The target is the bacterial DNA-directed RNA polymerase subunit omega.

Target sequence: MRDDYIQNALKVITDPYILINVVSRRVKQLRLGHRPLVVSLEKMAPEDIALREIYEGKISYDLPTAGELARR

Starting nanobody, numbered sequentially along the chain: QVQLVESGGGLVQAGGSLRLSCAASRRLDDDADIAWFRQAPGKEREFVAKINWFLGIKTYGDSVKGRFTISRDKGKNTVYLQMDSLKPEDTAVYYCAARDYASPSTSEEDFDYWGQGTQVTVSS

The predicted pose of the binder on its target:
């Protein structure tokens, strides 16, 4: 798991515990066979795919709100 | 459920260093938080440090910040506490604790799994 991807994702989702929950949820979807939202020529672990999706804005303006994720 | 086993405790002189290990009986969930707590005789259990298993996000208690470093090795299912610049007031039983969700909380009641503890004694 790449530290630079974590740091870039933190620029988008600045609360690290919200970031953890968003990434964990997306990784579970990717492991179930959901299509990645980023294009890469490299092999990527699901964690790195999710982090790039966050940084590239692919998980979108419909990000689960901080309240929804923090309710765990 | 998960079983946690602490090791690495012992007697060390003030100013010295010690590394504690916490081995988990199985792979921890990506959401897991793992923490160290300590309890000196006659005192309440005190938060020392916490790491999120997945992203490695770390939190330290004020009394140990700058002297202790928490880390994890996912391949070995183990969390470490590197304790440097040890003081007599660091003398305590050190407990490893875990929960299967990520949270900023450092309250001991929010951790579900506990090890039996390892004694650290710092002589002056």
């Amino acid at each position: 798991m790449r530290d630079d991807y974590i740091q870039n994702a933190l620029k988008v989702i600045t609360d690290p515990y919200i970031l953890i929950n968003v990434v964990s949820r997306r990784v579970k979807q990717l492991r179930l066979g959901h299509r990645p939202l980023v294009v890469s020529l490299e092999k990527m672990a699901p964690e790195d795919i999710a982090l790039r999706e966050i940084y590239e804005g692919k998980i979108s303006y419909d990000l689960p709100t901080a309240g929804e994720l923090a309710r765990r | 459920q998960v079983q946690l086993v602490e090791s690495g405790g012992g007697l060390v002189q003030a100013g010295g260093s010690l590394r504690l290990s916490c081995a988990a009986s199985r792979r921890l969930d990506d959401d897991a938080d793992i923490a160290w707590f300590r309890q000196a005789p006659g005192k309440e259990r005190e938060f020392v440090a916490k790491i999120n298993w997945f992203l490695g996000i770390k939190t330290y208690g004020d009394s140990v910040k700058g002297r202790f470093t928490i880390s994890r090795d996912k391949g070995k299912n183990t969390v470490y506490l590197q304790m440097d610049s040890l003081k007599p007031e660091d003398t305590a039983v050190y407990y490893c604790a875990a929960r299967d969700y990520a949270s900023p909380s450092t309250s001991e009641e929010d951790f579900d799994y506990w090890g039996q503890g390892t004694q650290v004694t710092v002589s002056s």

All structures and binding effects described here are computed predictions, not measurements.

## Variant 1

How is binding affected by giving the nanobody tyrosine in place of Phe54 and threonine in place of Pro104?

Prediction: Unfavourably; binding suffers. The mutations add hydroxyl groups to the binding loops CDR2 and CDR3. Neither design docks reliably, so contacts cannot explain the loss. The starting design remains the incumbent, the best so far.

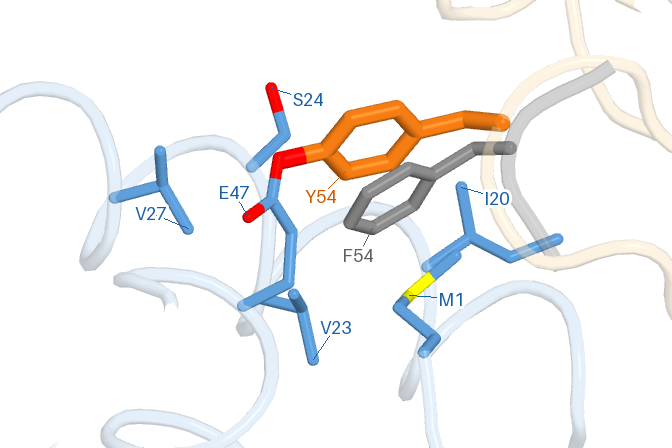
Tyrosine in place of Phe54 near target Ile20, Val23 and Glu47, with the old side chain gray, the new one orange and target residues blue. Dashes in these pictures mark polar contacts in a single prediction; some don't hold up in repeat predictions, and the text doesn't count them.

## Variant 2

Does affinity improve with arginine in place of Asn52 and leucine in place of Phe54?

Prediction: No, affinity drops. CDR2 gains a long, charged side chain and loses an aromatic ring. With no dependable model of either complex, the cause is unclear, and neither mutation can be blamed alone.

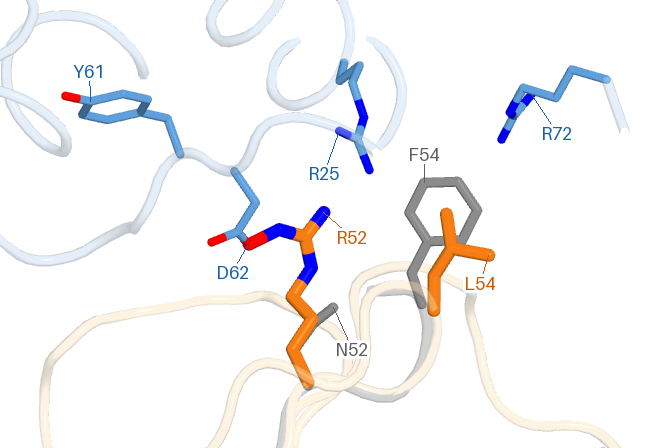
Arginine in place of Asn52 and leucine in place of Phe54, with the old binder overlaid on the new pose near target Arg25, Tyr61 and Asp62.

## Variant 3

Is isoleucine in place of Asn52 an upgrade over the incumbent?

Prediction: Yes, a large upgrade in binding, and it is carried forward. The nanobody now settles into a credible pose, with Ile52 of CDR2 against target Tyr17. A branched hydrocarbon probably suits that aromatic surface better than a polar amide does.

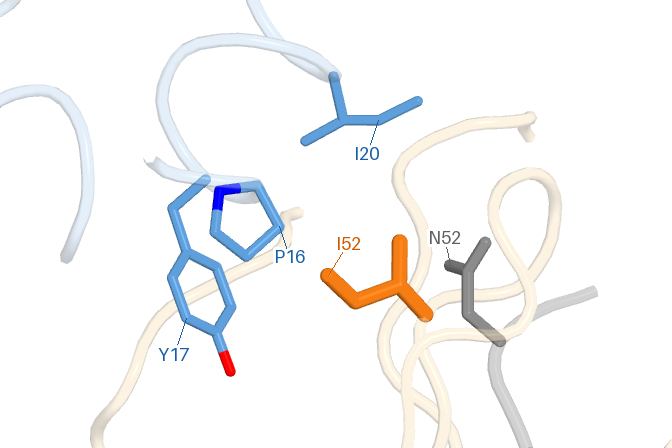
Isoleucine in place of Asn52, beside target Pro16, Tyr17 and Ile20.

## Variant 4

True or false: isoleucine in place of Leu28, with serine in place of Ala32, weakens binding.

Prediction: False; binding strengthens, and both mutations stay. Neither CDR1 position touches the target consistently, before or after. An effect on loop shape is possible, but the contacts do not account for the gain.

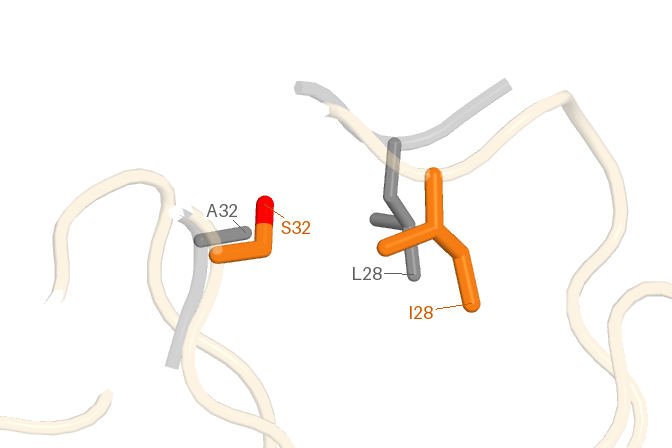
Isoleucine in place of Leu28 and serine in place of Ala32, with no target residue near enough to draw.

## Variant 5

Does a nanobody with glycine in place of Asp33 bind better or worse than the incumbent?

Prediction: Better, so the glycine is kept. This CDR1 position makes no lasting target contact in either form. Elsewhere, binder Asp31 gains a hydrogen bond to target Ser24, and binder Ile52 reaches target Pro16. Removing the charged side chain may let these residues seat more closely.

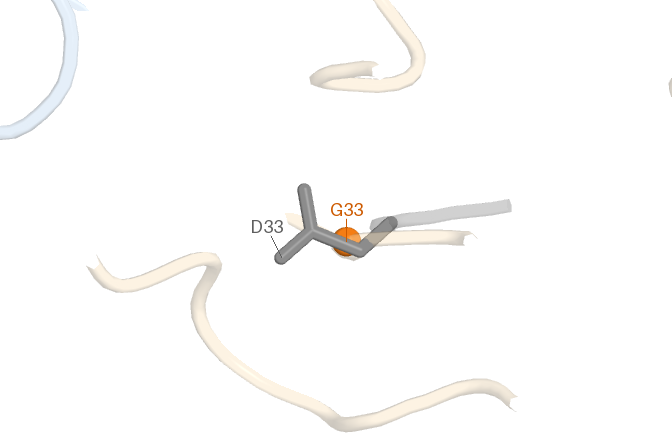
Glycine in place of Asp33, with no target residue within drawing range.

## Variant 6

Is the variant with lysine in place of Arg27 a stronger or weaker binder than the incumbent?

Prediction: Neither; it is about on par and is not adopted. Arg27 of CDR1 lies near the similarly positive target Arg31, whereas lysine has no persistent partner. Any repulsion relieved here seems to matter little.

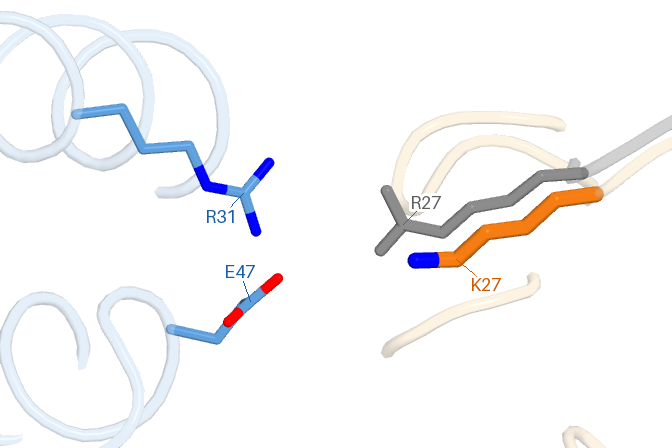
Lysine in place of Arg27, shown with target Arg31 and Glu47.

## Variant 7

Characterise the combined effect of glutamate in place of Asp30, phenylalanine in place of Leu55, aspartate in place of Ser103 and tyrosine in place of Phe111.

Prediction: Very unfavourable; binding suffers badly and the pose becomes uncertain. Leu55 of CDR2 had nestled among target Ile6, Pro16, Leu19 and Ile20, where a rigid ring may fit poorly. Glutamate also retains the negative charge that lay beside target Glu47. Binder Ser103 only grazed target Tyr17, and binder Phe111 had no stable contact. No single culprit is isolated.

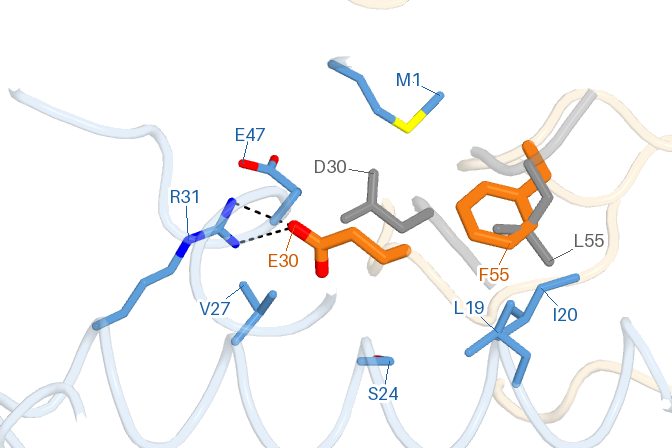
Phenylalanine in place of Leu55 and glutamate in place of Asp30, near target Leu19, Ile20 and Glu47.

## Variant 8

Does affinity improve with serine in place of Asp30, leucine in place of Phe54, alanine in place of Ile57 and phenylalanine in place of Tyr101?

Prediction: Yes, affinity improves, and all four mutations join the incumbent. Ser30 of CDR1 hydrogen-bonds to target Glu47, where aspartate had set two negative charges together. That is a plausible source of the gain, though it is not tested alone.

Binder Leu54 keeps contact with target Ile20 and Glu47 but gives up Met1, Val23 and Leu51. The binder's Ala57 and Phe101 still rest on target Pro16 and Arg72, respectively.

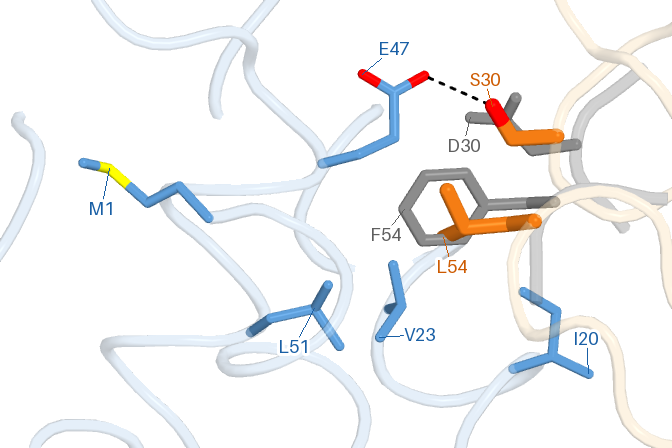
Leucine in place of Phe54 and serine in place of Asp30, near target Ile20, Val23 and Glu47.

## Variant 9

Is threonine in place of Asp31 an upgrade for binding?

Prediction: No, it is a downgrade. Threonine in CDR1 still lies against target Ile20 and Ser24 but loses the hydrogen bond to Ser24, suggesting that the carboxylate is the better acceptor here. Binder Phe101 also parts from target Arg72.

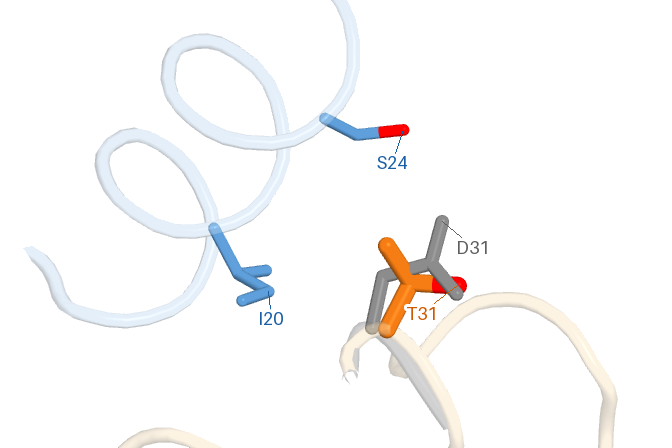
Threonine in place of Asp31, beside target Ile20 and Ser24.

## Variant 10

True or false: glutamate in place of Phe101 makes the nanobody a weaker binder.

Prediction: False; binding barely shifts, and the incumbent stands. This CDR3 position exchanges packing against target Arg72 for a salt bridge to target Lys28. The two interactions appear to be worth about the same.

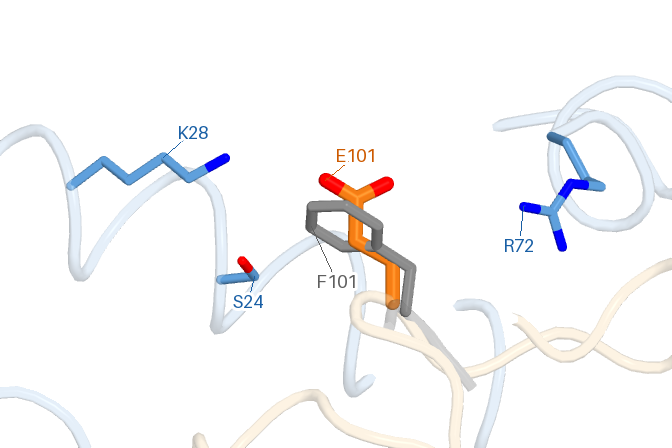
Glutamate in place of Phe101, with target Ser24, Lys28 and Arg72.

## Variant 11

Suppose you could order the variant with tyrosine in place of Ile52. Would it bind better or worse than the incumbent?

Prediction: Far worse, with no reliable pose. The binder's isoleucine fits against target Pro16, Tyr17 and Ile20 together. Tyrosine's long, flat ring is probably too bulky for that space.

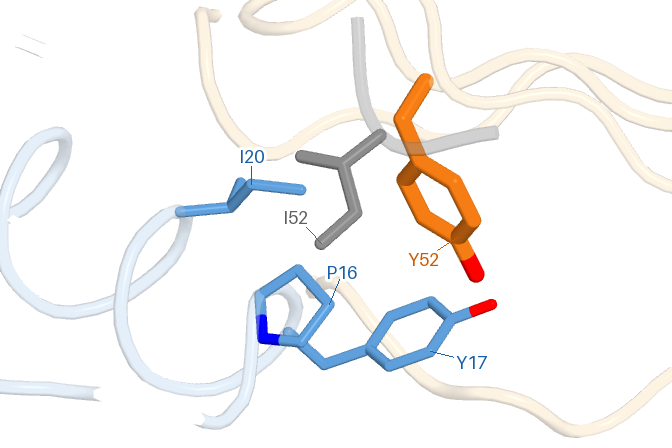
Tyrosine in place of Ile52, beside target Pro16, Tyr17 and Ile20.

## Variant 12

With lysine in place of Leu55, is the nanobody a stronger or weaker binder?

Prediction: Much weaker, and it no longer docks convincingly. Leucine covers the nonpolar patch of target Ile6, Pro16, Leu19 and Ile20. Lysine would likely have to shed water there with no opposite charge to compensate.

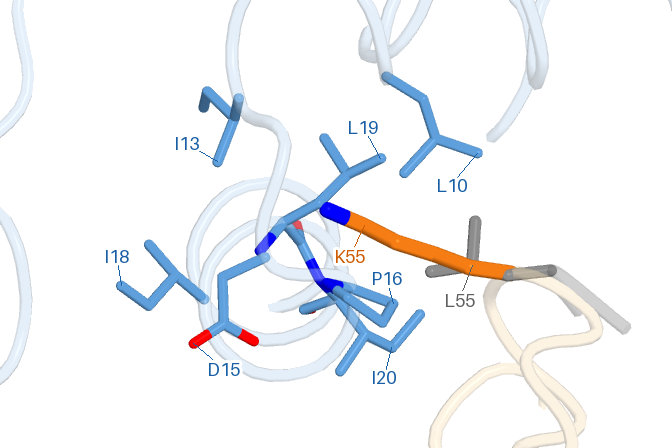
Lysine in place of Leu55, overlaid on the earlier pose near target Pro16, Leu19 and Ile20.

## Variant 13

Characterise the effect of valine in place of Asp31 together with leucine in place of Ser103.

Prediction: Unfavourable; binding suffers. Like threonine, valine touches target Ile20 and Ser24 without the hydrogen bond, which may explain part of the loss. Leucine in CDR3 only brushes the target, as serine did. Binder Arg99 and Phe101 both lose target Arg72, although Phe101 picks up target Asn21.

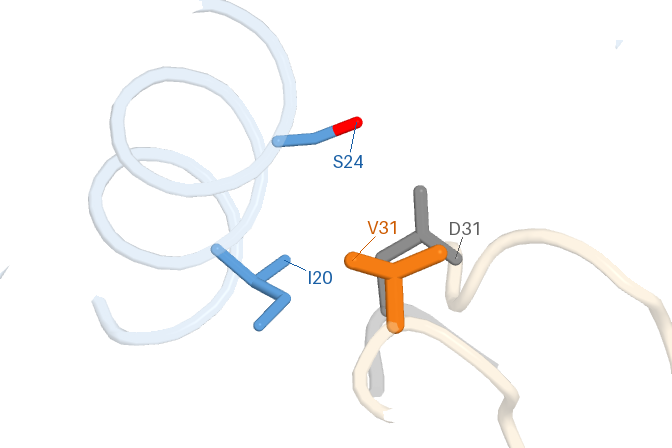
Valine in place of Asp31, next to target Ile20 and Ser24.

## Variant 14

Do glutamine in place of Leu55 and tyrosine in place of Pro104 improve affinity?

Prediction: No, affinity drops sharply and no trustworthy pose remains. Glutamine puts a polar group where leucine met the target's hydrophobic patch, a likely cost given the lysine result. Replacing the proline, which lay against target Tyr17 and Leu69, may also contribute.

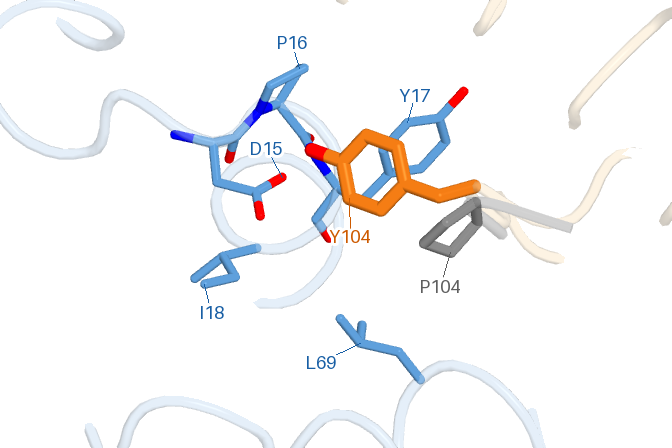
Tyrosine in place of Pro104, overlaid on the earlier pose near target Asp15, Tyr17 and Leu69.

## Variant 15

Is aspartate in place of Ala102, with alanine in place of Pro104, an upgrade over the incumbent?

Prediction: No, it is a downgrade in binding. Both CDR3 positions still touch target Tyr17, but position 104 loses target Leu69, and binder Arg99 now sits near the like charge of target Arg72. A new hydrogen bond from binder Thr59 to target Tyr17 apparently cannot offset these changes, or the possible cost of a carboxylate against that ring.

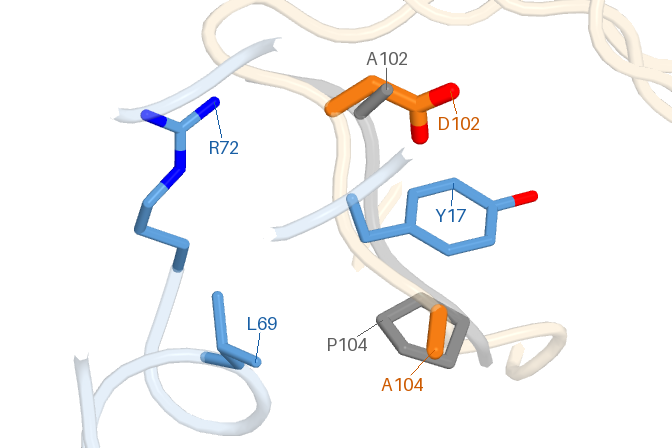
Aspartate in place of Ala102 and alanine in place of Pro104, with target Tyr17, Leu69 and Arg72.

## Variant 16

True or false: binding weakens with valine in place of Ile52, glycine in place of Leu54, tryptophan in place of Phe101 and asparagine in place of Pro104.

Prediction: True, it weakens greatly, and the docking becomes unreliable. The smaller CDR2 residues probably strip away packing around target Ile20, which both predecessors touched. The CDR3 mutations may also disturb contacts with target Tyr17, Leu69 and Arg72, so the blame cannot be apportioned.

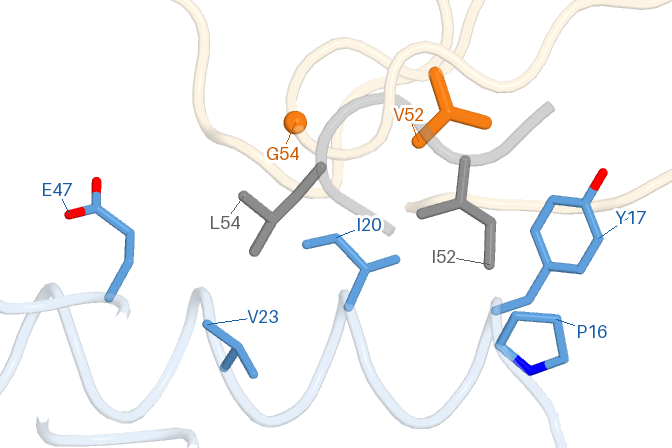
Valine in place of Ile52 and glycine in place of Leu54, near target Pro16, Tyr17, Ile20 and Glu47.

## Variant 17

Does the variant with arginine in place of Pro104 bind better or worse than the incumbent?

Prediction: Neither; it is about the same, so proline stays. Arginine keeps the contact with target Tyr17 and trades target Leu69 for a salt bridge to target Asp15. Proline thus seems replaceable when another interaction compensates.

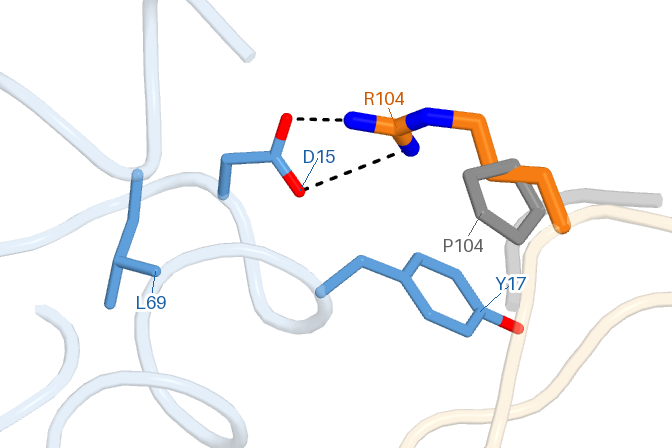
Arginine in place of Pro104, with target Asp15, Tyr17 and Leu69.

## Variant 18

Is binding stronger or weaker with asparagine in place of Arg99 and valine in place of each of Phe101, Ala102 and Pro104?

Prediction: Weaker. CDR3 loses both holds on target Arg72: the hydrogen bond from Arg99 to its backbone and the packing from Phe101. Binder Val102 and Val104 still meet target Tyr17, but the contact with target Leu69 goes. Binder Lys50 gains packing and Thr59 a hydrogen bond, both with target Tyr17, seemingly too little to make up the difference.

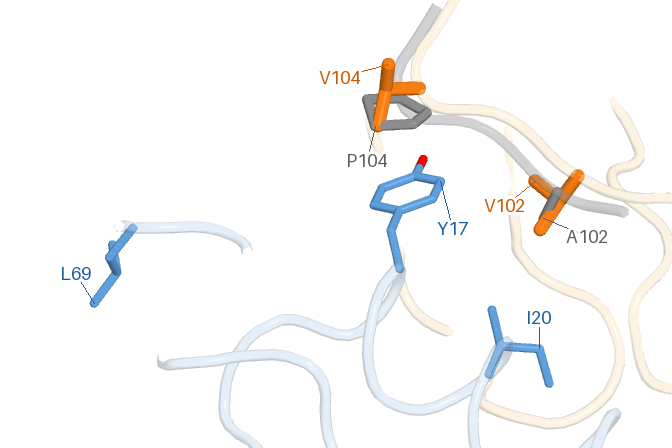
Valine in place of both Ala102 and Pro104, near target Tyr17, Ile20 and Leu69.

## What the target wants

The best design overall is variant 8, predicted to bind far better than the start. It also carries the mutations of variants 3, 4 and 5.

Final sequence: QVQLVESGGGLVQAGGSLRLSCAASRRIDSDSGIAWFRQAPGKEREFVAKIIWLLGAKTYGDSVKGRFTISRDKGKNTVYLQMDSLKPEDTAVYYCAARDFASPSTSEEDFDYWGQGTQVTVSS

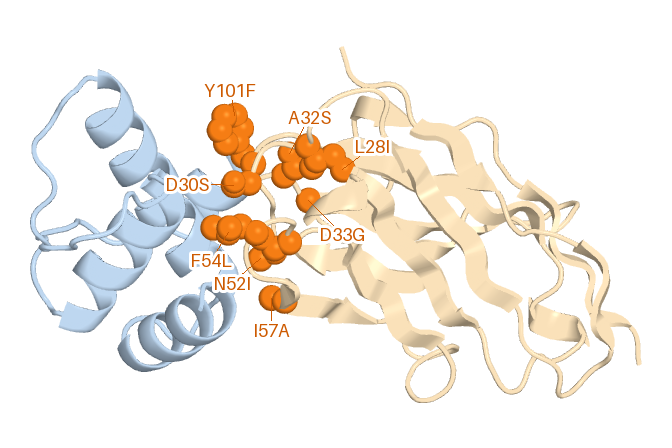
The whole final complex, with the target pale blue, the binder pale orange and side chains that differ from the start as orange spheres.

The predictions favour aliphatic CDR2 side chains against the target's helical surface: binder Ile52 on target Pro16, Tyr17 and Ile20, and binder Leu55 on target Ile6, Pro16, Leu19 and Ile20. The binder's Leu54 and Ala57 flank them.

In CDR1 they favour hydrogen-bonding partners, Asp31 for target Ser24 and probably a neutral Ser30 for target Glu47, along with glycine at position 33. CDR3 holds target Arg72 through Arg99 and Phe101, and target Tyr17 through Ala102 and Pro104. Its positions 101 and 104 each tolerate a charged residue that finds a salt bridge, with no expected gain.

The predictions argue against losing the hydrogen bond from binder Asp31 and, most strongly, against a bulky ring at position 52 or a charge, and probably any polar group, at position 55.